A tyrosine sits among methionines and a phenylalanine on the strands of our target, a DUF3224 domain-containing protein from Actinomycetes. These side chains give the site an oily character, with acidic residues scattered around it. The binder is an 89-residue miniprotein that meets the site mainly through its first helix and third strand. Every structure and binding verdict here is computed, and none has been measured.

Target sequence: MTSHTASFTVQMAPGAPIDGAADRFSLTKTWTGGAEGTSRGTMLTAGDPETGSAGYIASELFEGSLGGRSGTLALQQLGTMMDGAPALQYVIVPGSGTGDLAGTTGTLEIGEIHDDGRHEVRFTLG

Starting binder: MELVGNKPFVKAVPWFIILTYSQAKKQKDLKEVIAKLTKLDDNTLRVKVRLTYEDGKVKTVEQIFKNDGPLKVEVAEFVITPNKKIKER

Folding the sequences together gives this model.
Amino acid sequence: MTSHTASFTVQMAPGAPIDGAADRFSLTKTWTGGAEGTSRGTMLTAGDPETGSAGYIASELFEGSLGGRSGTLALQQLGTMMDGAPALQYVIVPGSGTGDLAGTTGTLEIGEIHDDGRHEVRFTLG
Amino acid sequence: MELVGNKPFVKAVPWFIILTYSQAKKQKDLKEVIAKLTKLDDNTLRVKVRLTYEDGKVKTVEQIFKNDGPLKVEVAEFVITPNKKIKER
Repeated sequence: MTSHTASFTVQMAPGAPIDGAADRFSLTKTWTGGAEGTSRGTMLTAGDPETGSAGYIASELFEGSLGGRSGTLALQQLGTMMDGAPALQYVIVPGSGTGDLAGTTGTLEIGEIHDDGRHEVRFTLG
Repeated sequence: MELVGNKPFVKAVPWFIILTYSQAKKQKDLKEVIAKLTKLDDNTLRVKVRLTYEDGKVKTVEQIFKNDGPLKVEVAEFVITPNKKIKER
């Protein structure tokens, strides 16, 4: 129902190995626009991305404001790629919101890359 | 997609490059993707991914990566040229 357009930059760093994942990375994102703040989280991978077929899950905690409402949200991704063709589910975890973000649900869609290299994201709430 | 040379010293770099490629490809047909890796100091790598679209537009995504151990490469560059493929929207 309600939509917000935001963008992020991301820092990825390797983390300690964990059973069940080929690699583990920490993620830090800086959000601007309709979402303002930071998110921090973890990405767990499977497969070798250099082959063009691989996948990952990620979970991150956003802290800041979304559409002027302040609080935290958990965001989660399931991403796959087959022969270079991507598929992504990126969601607000229901029940994860705090503060003014309590009760917030929805999805995220990663869109165009901005001229300055930021990744555009559309939040679709409800 | 094929990355030239040894695996990047920061394991996240192949993921950053391929995810950037995949998201850009999802939006618009790509003509060429060039990733340039530059060592900024013993533990810091800059990765620039230049995306050239079929319509001639160019965009660059950059990320700084930190590594726990010393980086081995001073400069690396590789080209990801999509094979002739079904164009997707």

Each variant carries substitutions in the binder and is compared with the baseline, the best design so far.

Q: Would swapping the baseline for the L3Y/I18V/L19V variant improve our hit against the target?

A: No, it is a predicted setback. In the baseline, the binder's loop residue Leu3 rests on target Glu50, while on the helix Ile18 meets target Pro49 and Met81, and Leu19 meets target Tyr56. The variant cannot be placed reliably. Valine's shorter reach and weaker taste for helices may matter, but the blame cannot be assigned to one substitution.

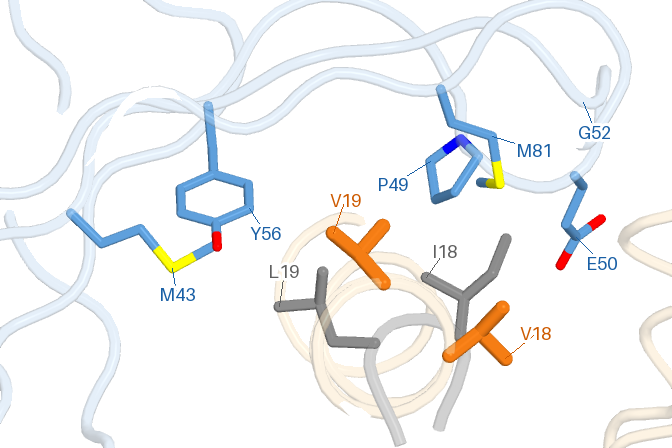
I18V and L19V near target Pro49, Tyr56 and Met81, with old side chains gray, new ones orange and target residues blue. These views use one predicted model apiece and draw its polar contacts as dashes; the discussion ignores those that don't recur across predictions.

Q: Any binding penalty from K7S/L19Y/L51M?

A: Yes, a penalty is predicted. Binder Lys7 has no stable partner and Leu51 only grazes target Ile113, leaving Leu19 against target Tyr56 as the clearest contact at stake. A tyrosine might crowd that spot, although without a dependable pose this is a guess.

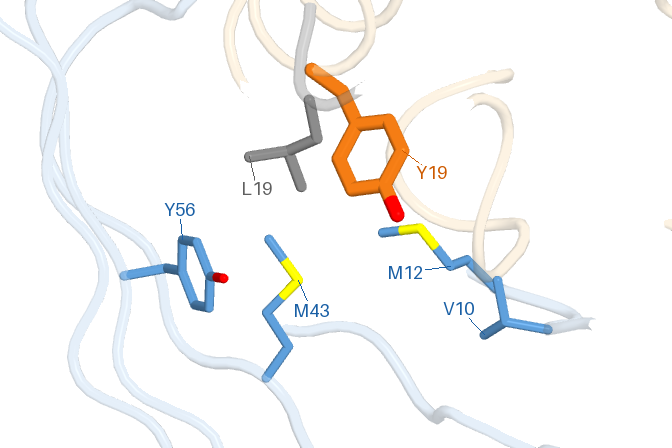
L19Y, overlaid on the baseline pose, near target Met12, Met43 and Tyr56.

Q: True or false: relative to the baseline, Q63R would favor binding to the target.

A: False; it is expected to disfavor binding heavily. Gln63, on the binder's third strand, lies against target Gln11 and hydrogen bonds to the backbone of target Met12. With arginine, no convincing complex forms in the model. The longer, charged side chain probably cannot reproduce the geometry of glutamine's amide.

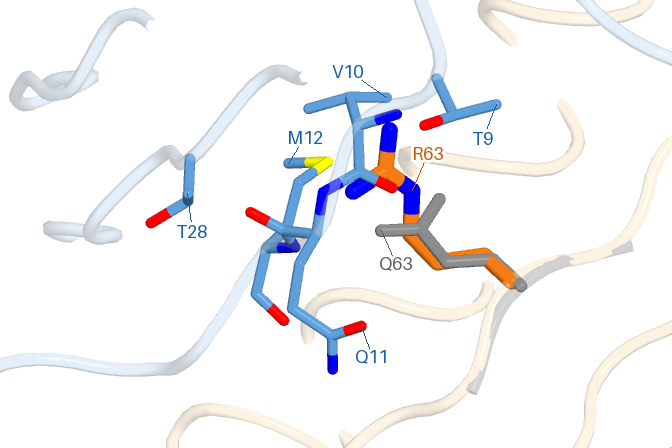
Q63R, overlaid on the baseline pose, beside target Gln11 and Met12.

Q: Does the A12F variant represent an improvement in binding to the target?

A: No, it is a computed regression. Ala12 on the binder's helix tucks against target Met12 and Phe25. Phenylalanine suits such greasy neighbors chemically, but the variant's placement is uncertain, and there may be too little room for a ring.

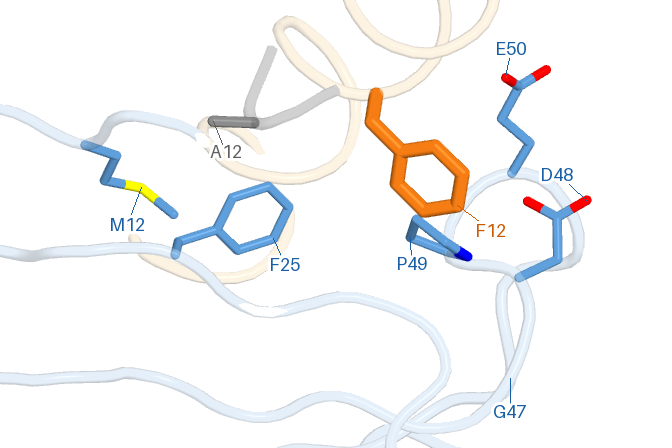
A12F, overlaid on the baseline pose, near target Met12 and Phe25.

Q: Is K7N likely to strengthen binding?

A: No, the prediction is that it weakens it. Binder Lys7 holds no lasting contact and the variant has no trustworthy pose, so contacts do not explain this result. Asparagine is a poorer helix former and removes a positive charge facing an acidic target; either could contribute.

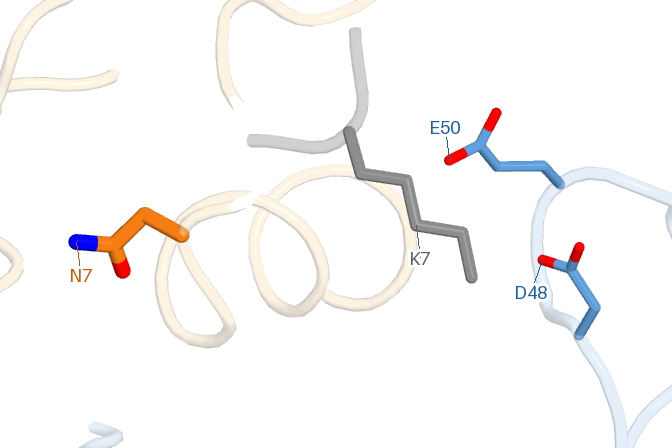
K7N, overlaid on the baseline pose, with target Asp48 and Glu50.

Q: Should I prioritize Q23W when choosing which binders to make?

A: No, deprioritize it; predicted binding falls. Gln23 on the binder's helix leans on target Ile110, and the tryptophan version finds no clear seat. A hydrophobic neighbor does not guarantee space for a large, rigid indole.

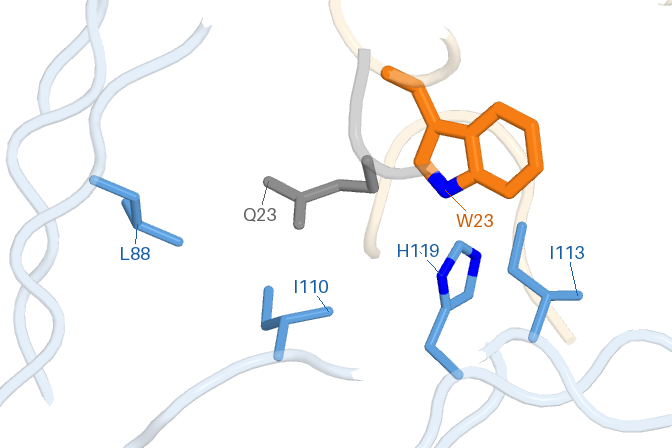
Q23W, overlaid on the baseline pose, near target Ile110 and His119.

Q: Would trading the baseline for L3Y/A12V/W15E improve our hit?

A: No, the model shows a large setback. Binder Trp15 spreads across target Phe25, Met43, Thr45, Pro49, Ala54, Gly55 and Tyr56. Glutamate would replace that broad cover with a charge on a mostly nonpolar surface. It is the likeliest culprit, though binder Leu3 and Ala12 also change and the new arrangement is unresolved.

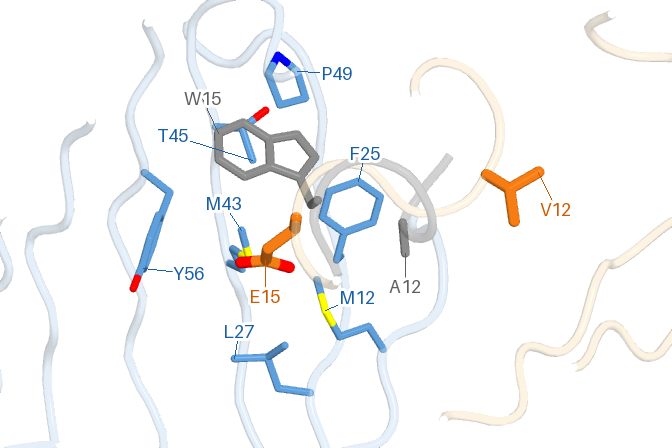
W15E and A12V, overlaid on the baseline pose, near target Phe25, Met43 and Tyr56.

Q: Any binding penalty from Q23Y?

A: Yes, a computed penalty. The binder's Gln23 contact with target Ile110 again gives way to an uncertain pose. Tyrosine and tryptophan both lose here, suggesting that this position prefers a slimmer, more flexible side chain.

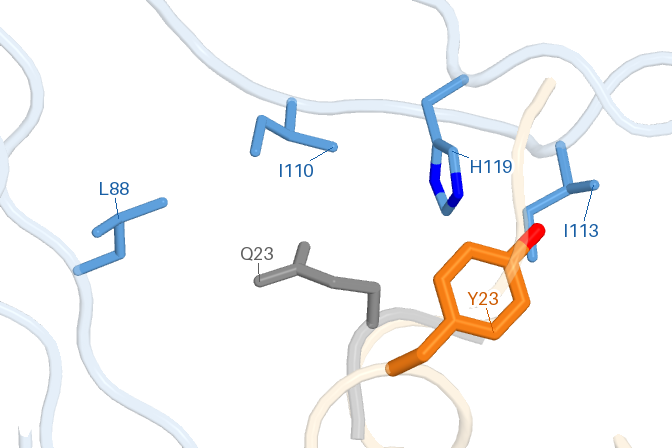
Q23Y, overlaid on the baseline pose, near target Leu88, Ile110 and His119.

Q: True or false: compared with the baseline, K59E would favor binding.

A: False; it is predicted to disfavor binding. Lys59, on the binder's third strand, forms a salt bridge with target Glu112 and a hydrogen bond to the backbone of target Ile113. The variant does not dock convincingly. Reversing the charge plausibly turns attraction into repulsion, and it removes a hydrogen bond donor.

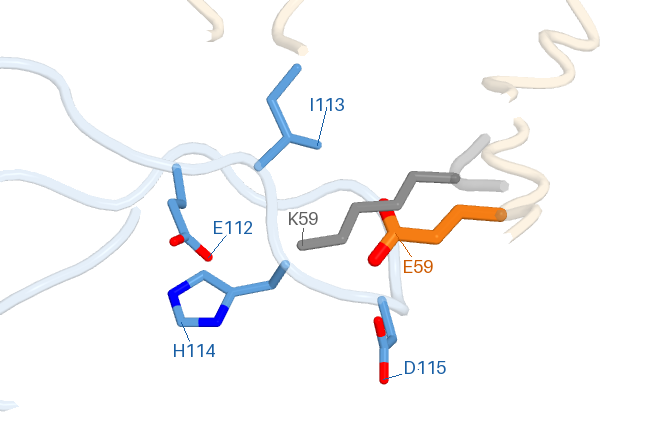
K59E, overlaid on the baseline pose, beside target Glu112, Ile113 and Asp115.

Q: Does I64A represent an improvement in binding?

A: No, the model marks it as a regression. Binder Ile64 hydrogen bonds to target Gln11 through its backbone, which alanine shares, so that contact alone does not explain the loss. The new pose is unreliable. Perhaps isoleucine, being branched near the backbone, helps keep the strand in shape.

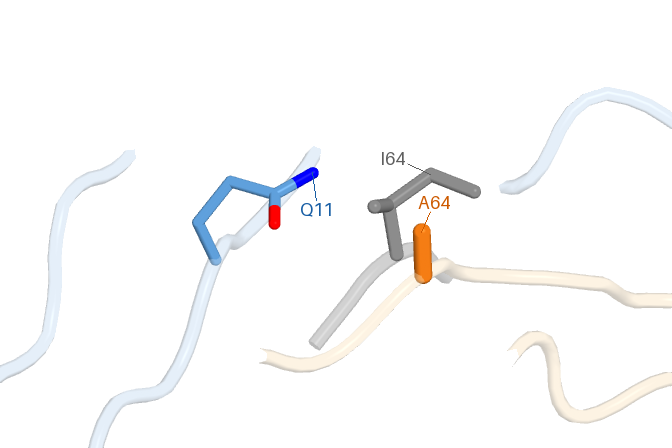
I64A beside target Gln11.

Q: Is K11L likely to strengthen binding?

A: No, it is expected to weaken it. Lys11 on the binder's helix lies against target Phe25 and forms a salt bridge with target Asp23. Leucine offers hydrocarbon but no charge, and gives no well-defined complex, which suggests that the charge matters.

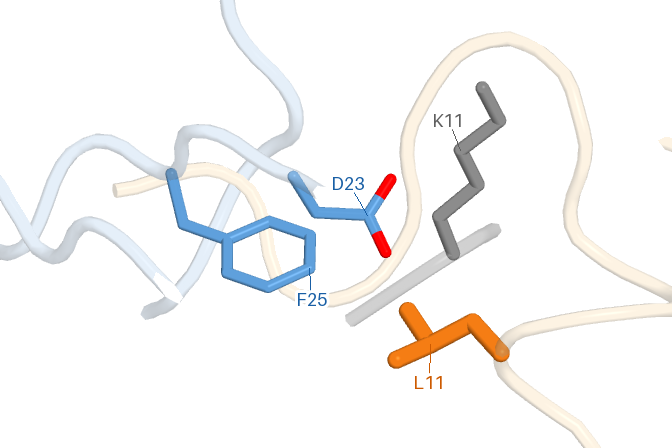
K11L, overlaid on the baseline pose, near target Asp23 and Phe25.

Q: Should I prioritize T20F when choosing what to make?

A: No, move it down the list; modelled binding falls. Thr20 on the binder's helix only brushes target Ile113. Phenylalanine yields no dependable pose, perhaps because the gap is too narrow for a ring.

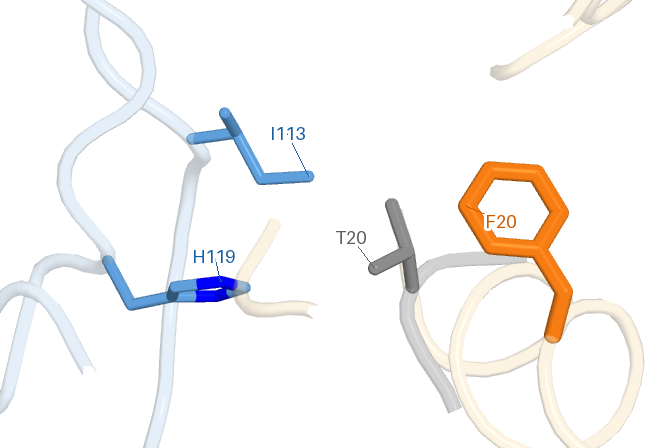
T20F, overlaid on the baseline pose, near target Ile113 and His119.

Q: Would replacing the baseline with W15Y/Q23R/F65L improve our hit?

A: No, a setback is predicted. The binder's Trp15 shrinks to a smaller aromatic, Gln23 becomes charged beside target Ile110, and Phe65, which just skims target Met12, loses its ring. Reduced cover of the oily patch is a reasonable suspect, but the pose is uncertain and the effects cannot be separated.

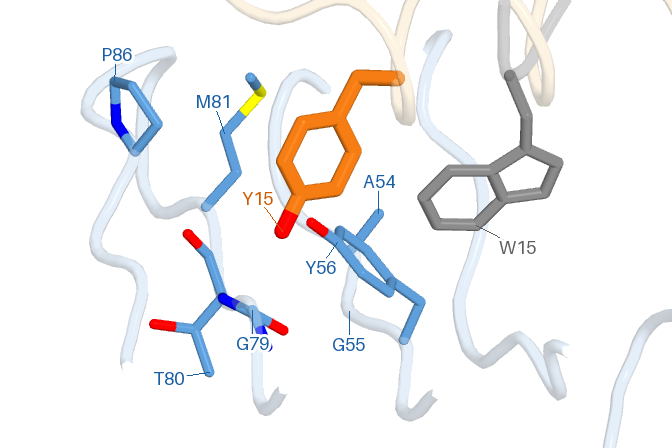
W15Y with target Ala54, Gly55, Tyr56 and Met81.

Q: Any binding penalty from E2D/L19E/T20G?

A: Yes, a severe one in the model, with no reliable placement. Binder Glu2 and Thr20 make only glancing contacts, whereas Leu19 sits on target Tyr56. Burying glutamate there would be costly, and glycine next door could loosen the helix. Either or both may be responsible.

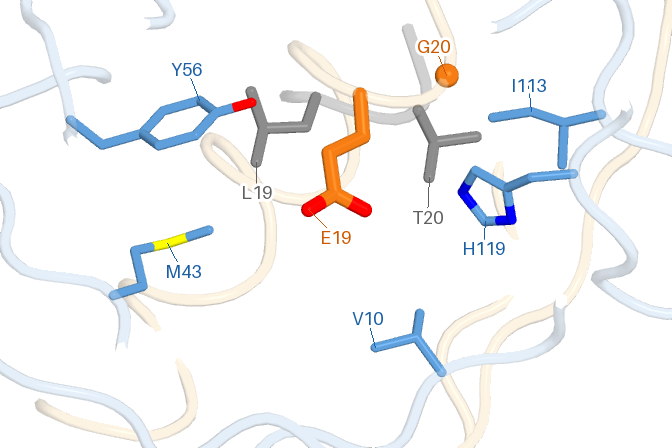
L19E and T20G with target Met43, Tyr56 and Ile113.

Q: True or false: relative to the baseline, K84G would favor binding to the target.

A: True, and the predicted gain is large. Lys84, on the binder's fifth strand, has no steady partner, but glycine there makes a backbone-to-backbone hydrogen bond with target Gly52. Removing the side chain probably lets the main chains approach.

The interface shifts elsewhere too. Binder Pro14 gains target Glu50, binder Lys25 reaches the target's own Gly84, and binder Gln27 hydrogen bonds to the backbone of target Ile110. The binder's Ser22 and Ile64 let go of target Pro86 and Gln11, respectively. This variant becomes the baseline.

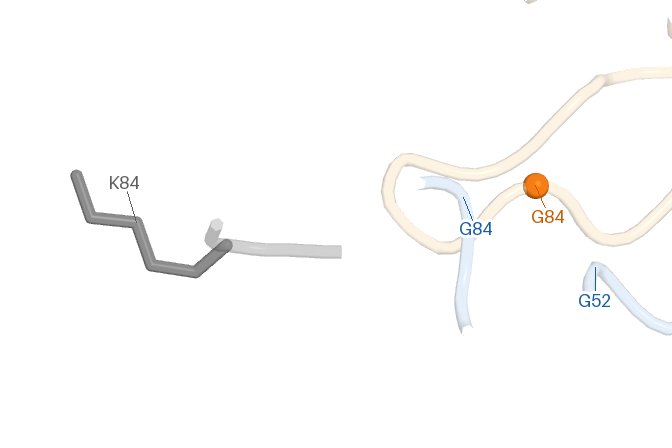
K84G, with the old binder laid onto the new pose, near target Gly52 and Gly84.

Q: Does the P14A/L19M/K26W variant represent an improvement in binding?

A: Yes, a computed improvement. On the binder's helix, Lys26 touches only target Pro86, while Trp26 also reaches target Ala87 and Ile110. Binder Ala14 keeps target Pro49 but drops Glu50, and binder Met19 keeps target Met43 and Tyr56 but drops Met12. Elsewhere, binder Lys11 gains a salt bridge with target Asp48, and binder Gln23 meets target His119.

Wider hydrophobic contact at position 26 may help, as may removing a proline from the helix, but neither is tested alone. All three substitutions carry forward.

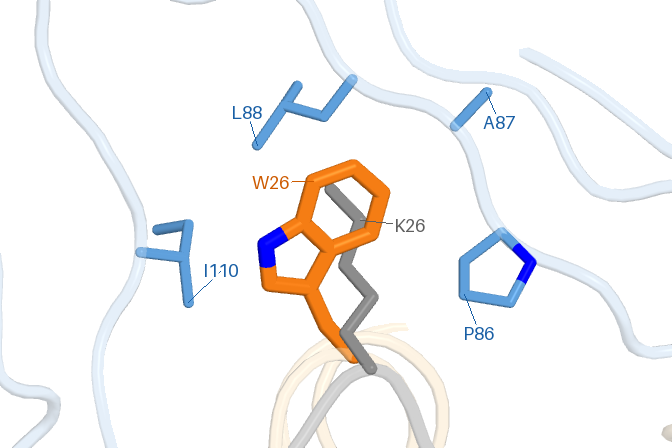
K26W with target Pro86, Ala87, Leu88 and Ile110.

Q: Is K11R likely to strengthen binding?

A: No, it is predicted to be about neutral. Binder Lys11 touches target Asp23 and Phe25 and pairs with target Asp48. Arginine pairs with Asp23 instead and leaves Phe25. Trading one salt bridge for another seems to even out, and the baseline keeps lysine.

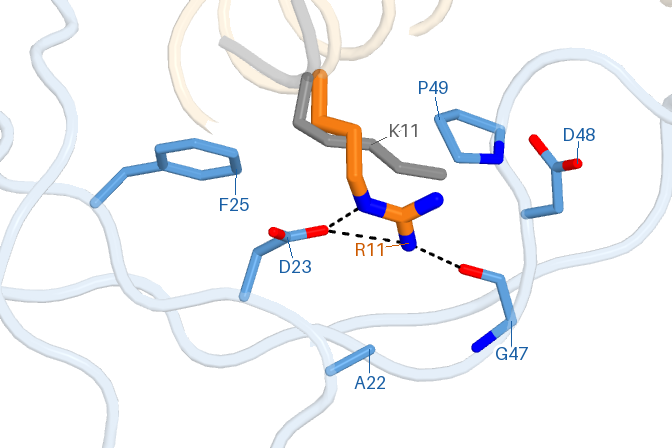
K11R with target Asp23, Phe25 and Asp48.

Q: Should I prioritize W26L when choosing which binders to make?

A: Yes, prioritize it; predicted binding rises. Binder Leu26 retains tryptophan's contacts with target Pro86, Ala87 and Ile110 and adds target Leu88, although binder Gln23 loses touch with target Ile113. The compact, branched side chain apparently nestles into this patch better than a flat ring. Leu26 joins the baseline.

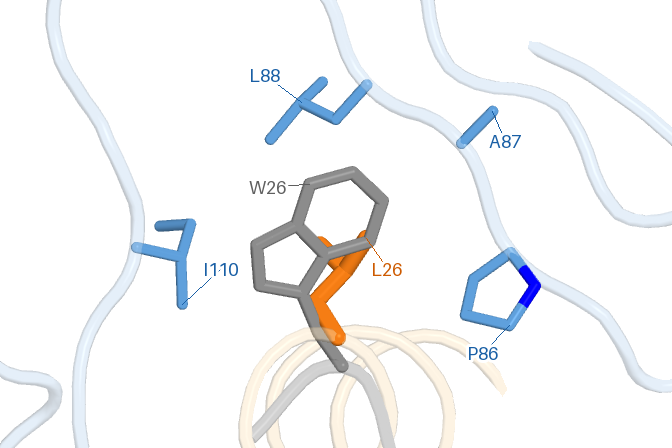
W26L with target Pro86, Ala87, Leu88 and Ile110.

Q: Would swapping the baseline for the L26N variant improve our hit?

A: No, it is a modelled setback. Asparagine keeps none of leucine's steady contacts, probably because a short polar amide gains little from a greasy patch. Other contacts rearrange: binder Trp15 picks up target Tyr56, for example, while the binder's Phe16, Met19 and Tyr21 lose target Met12, Met43 and Met81, respectively. Leucine stays.

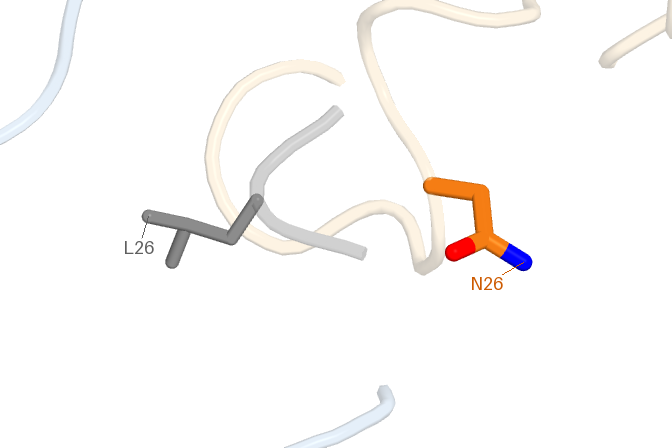
L26N, with the old binder laid onto the new pose.

The best design overall is the start plus P14A/L19M/K26L/K84G. It has a confidently modelled interface and is predicted to bind far better than the starting binder.

Final binder: MELVGNKPFVKAVAWFIIMTYSQAKLQKDLKEVIAKLTKLDDNTLRVKVRLTYEDGKVKTVEQIFKNDGPLKVEVAEFVITPNGKIKER

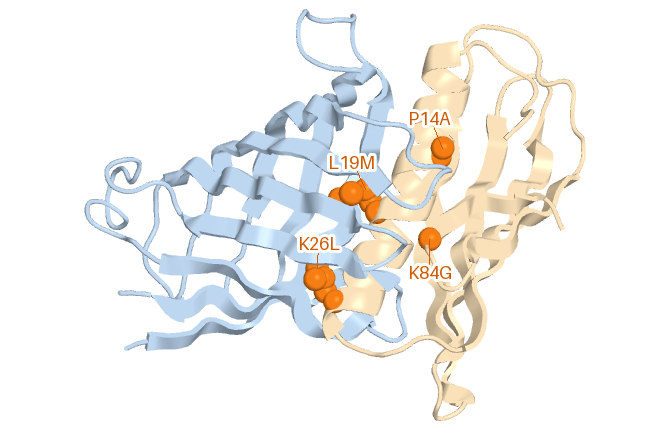
The whole final complex, with the target pale blue, the binder pale orange and side chains that differ from the start as orange spheres.

The predictions favor a binder whose helix presents a closely fitted hydrophobic face. Trp15 covers the patch around target Phe25 and Met43, supported by a small Ala12 and nonpolar side chains at binder positions 18 and 19. At position 26, leucine is the best of those tried against target Pro86, Leu88 and Ile110.

Around that face, they favor positive charges at binder positions 11 and 59, opposite the target's acidic residues, and glutamine at 63 to hydrogen bond with the backbone of target Met12. Glycine at binder position 84 is strongly favored, apparently because it allows backbone pairing with target Gly52.

They argue against aromatic bulk at binder positions 12, 20 and 23, asparagine at 7 or 26, arginine at 63 and alanine at 64. Acidic side chains look unwelcome at 59 and probably at 15 and 19, though the evidence for those two comes only from combined substitutions.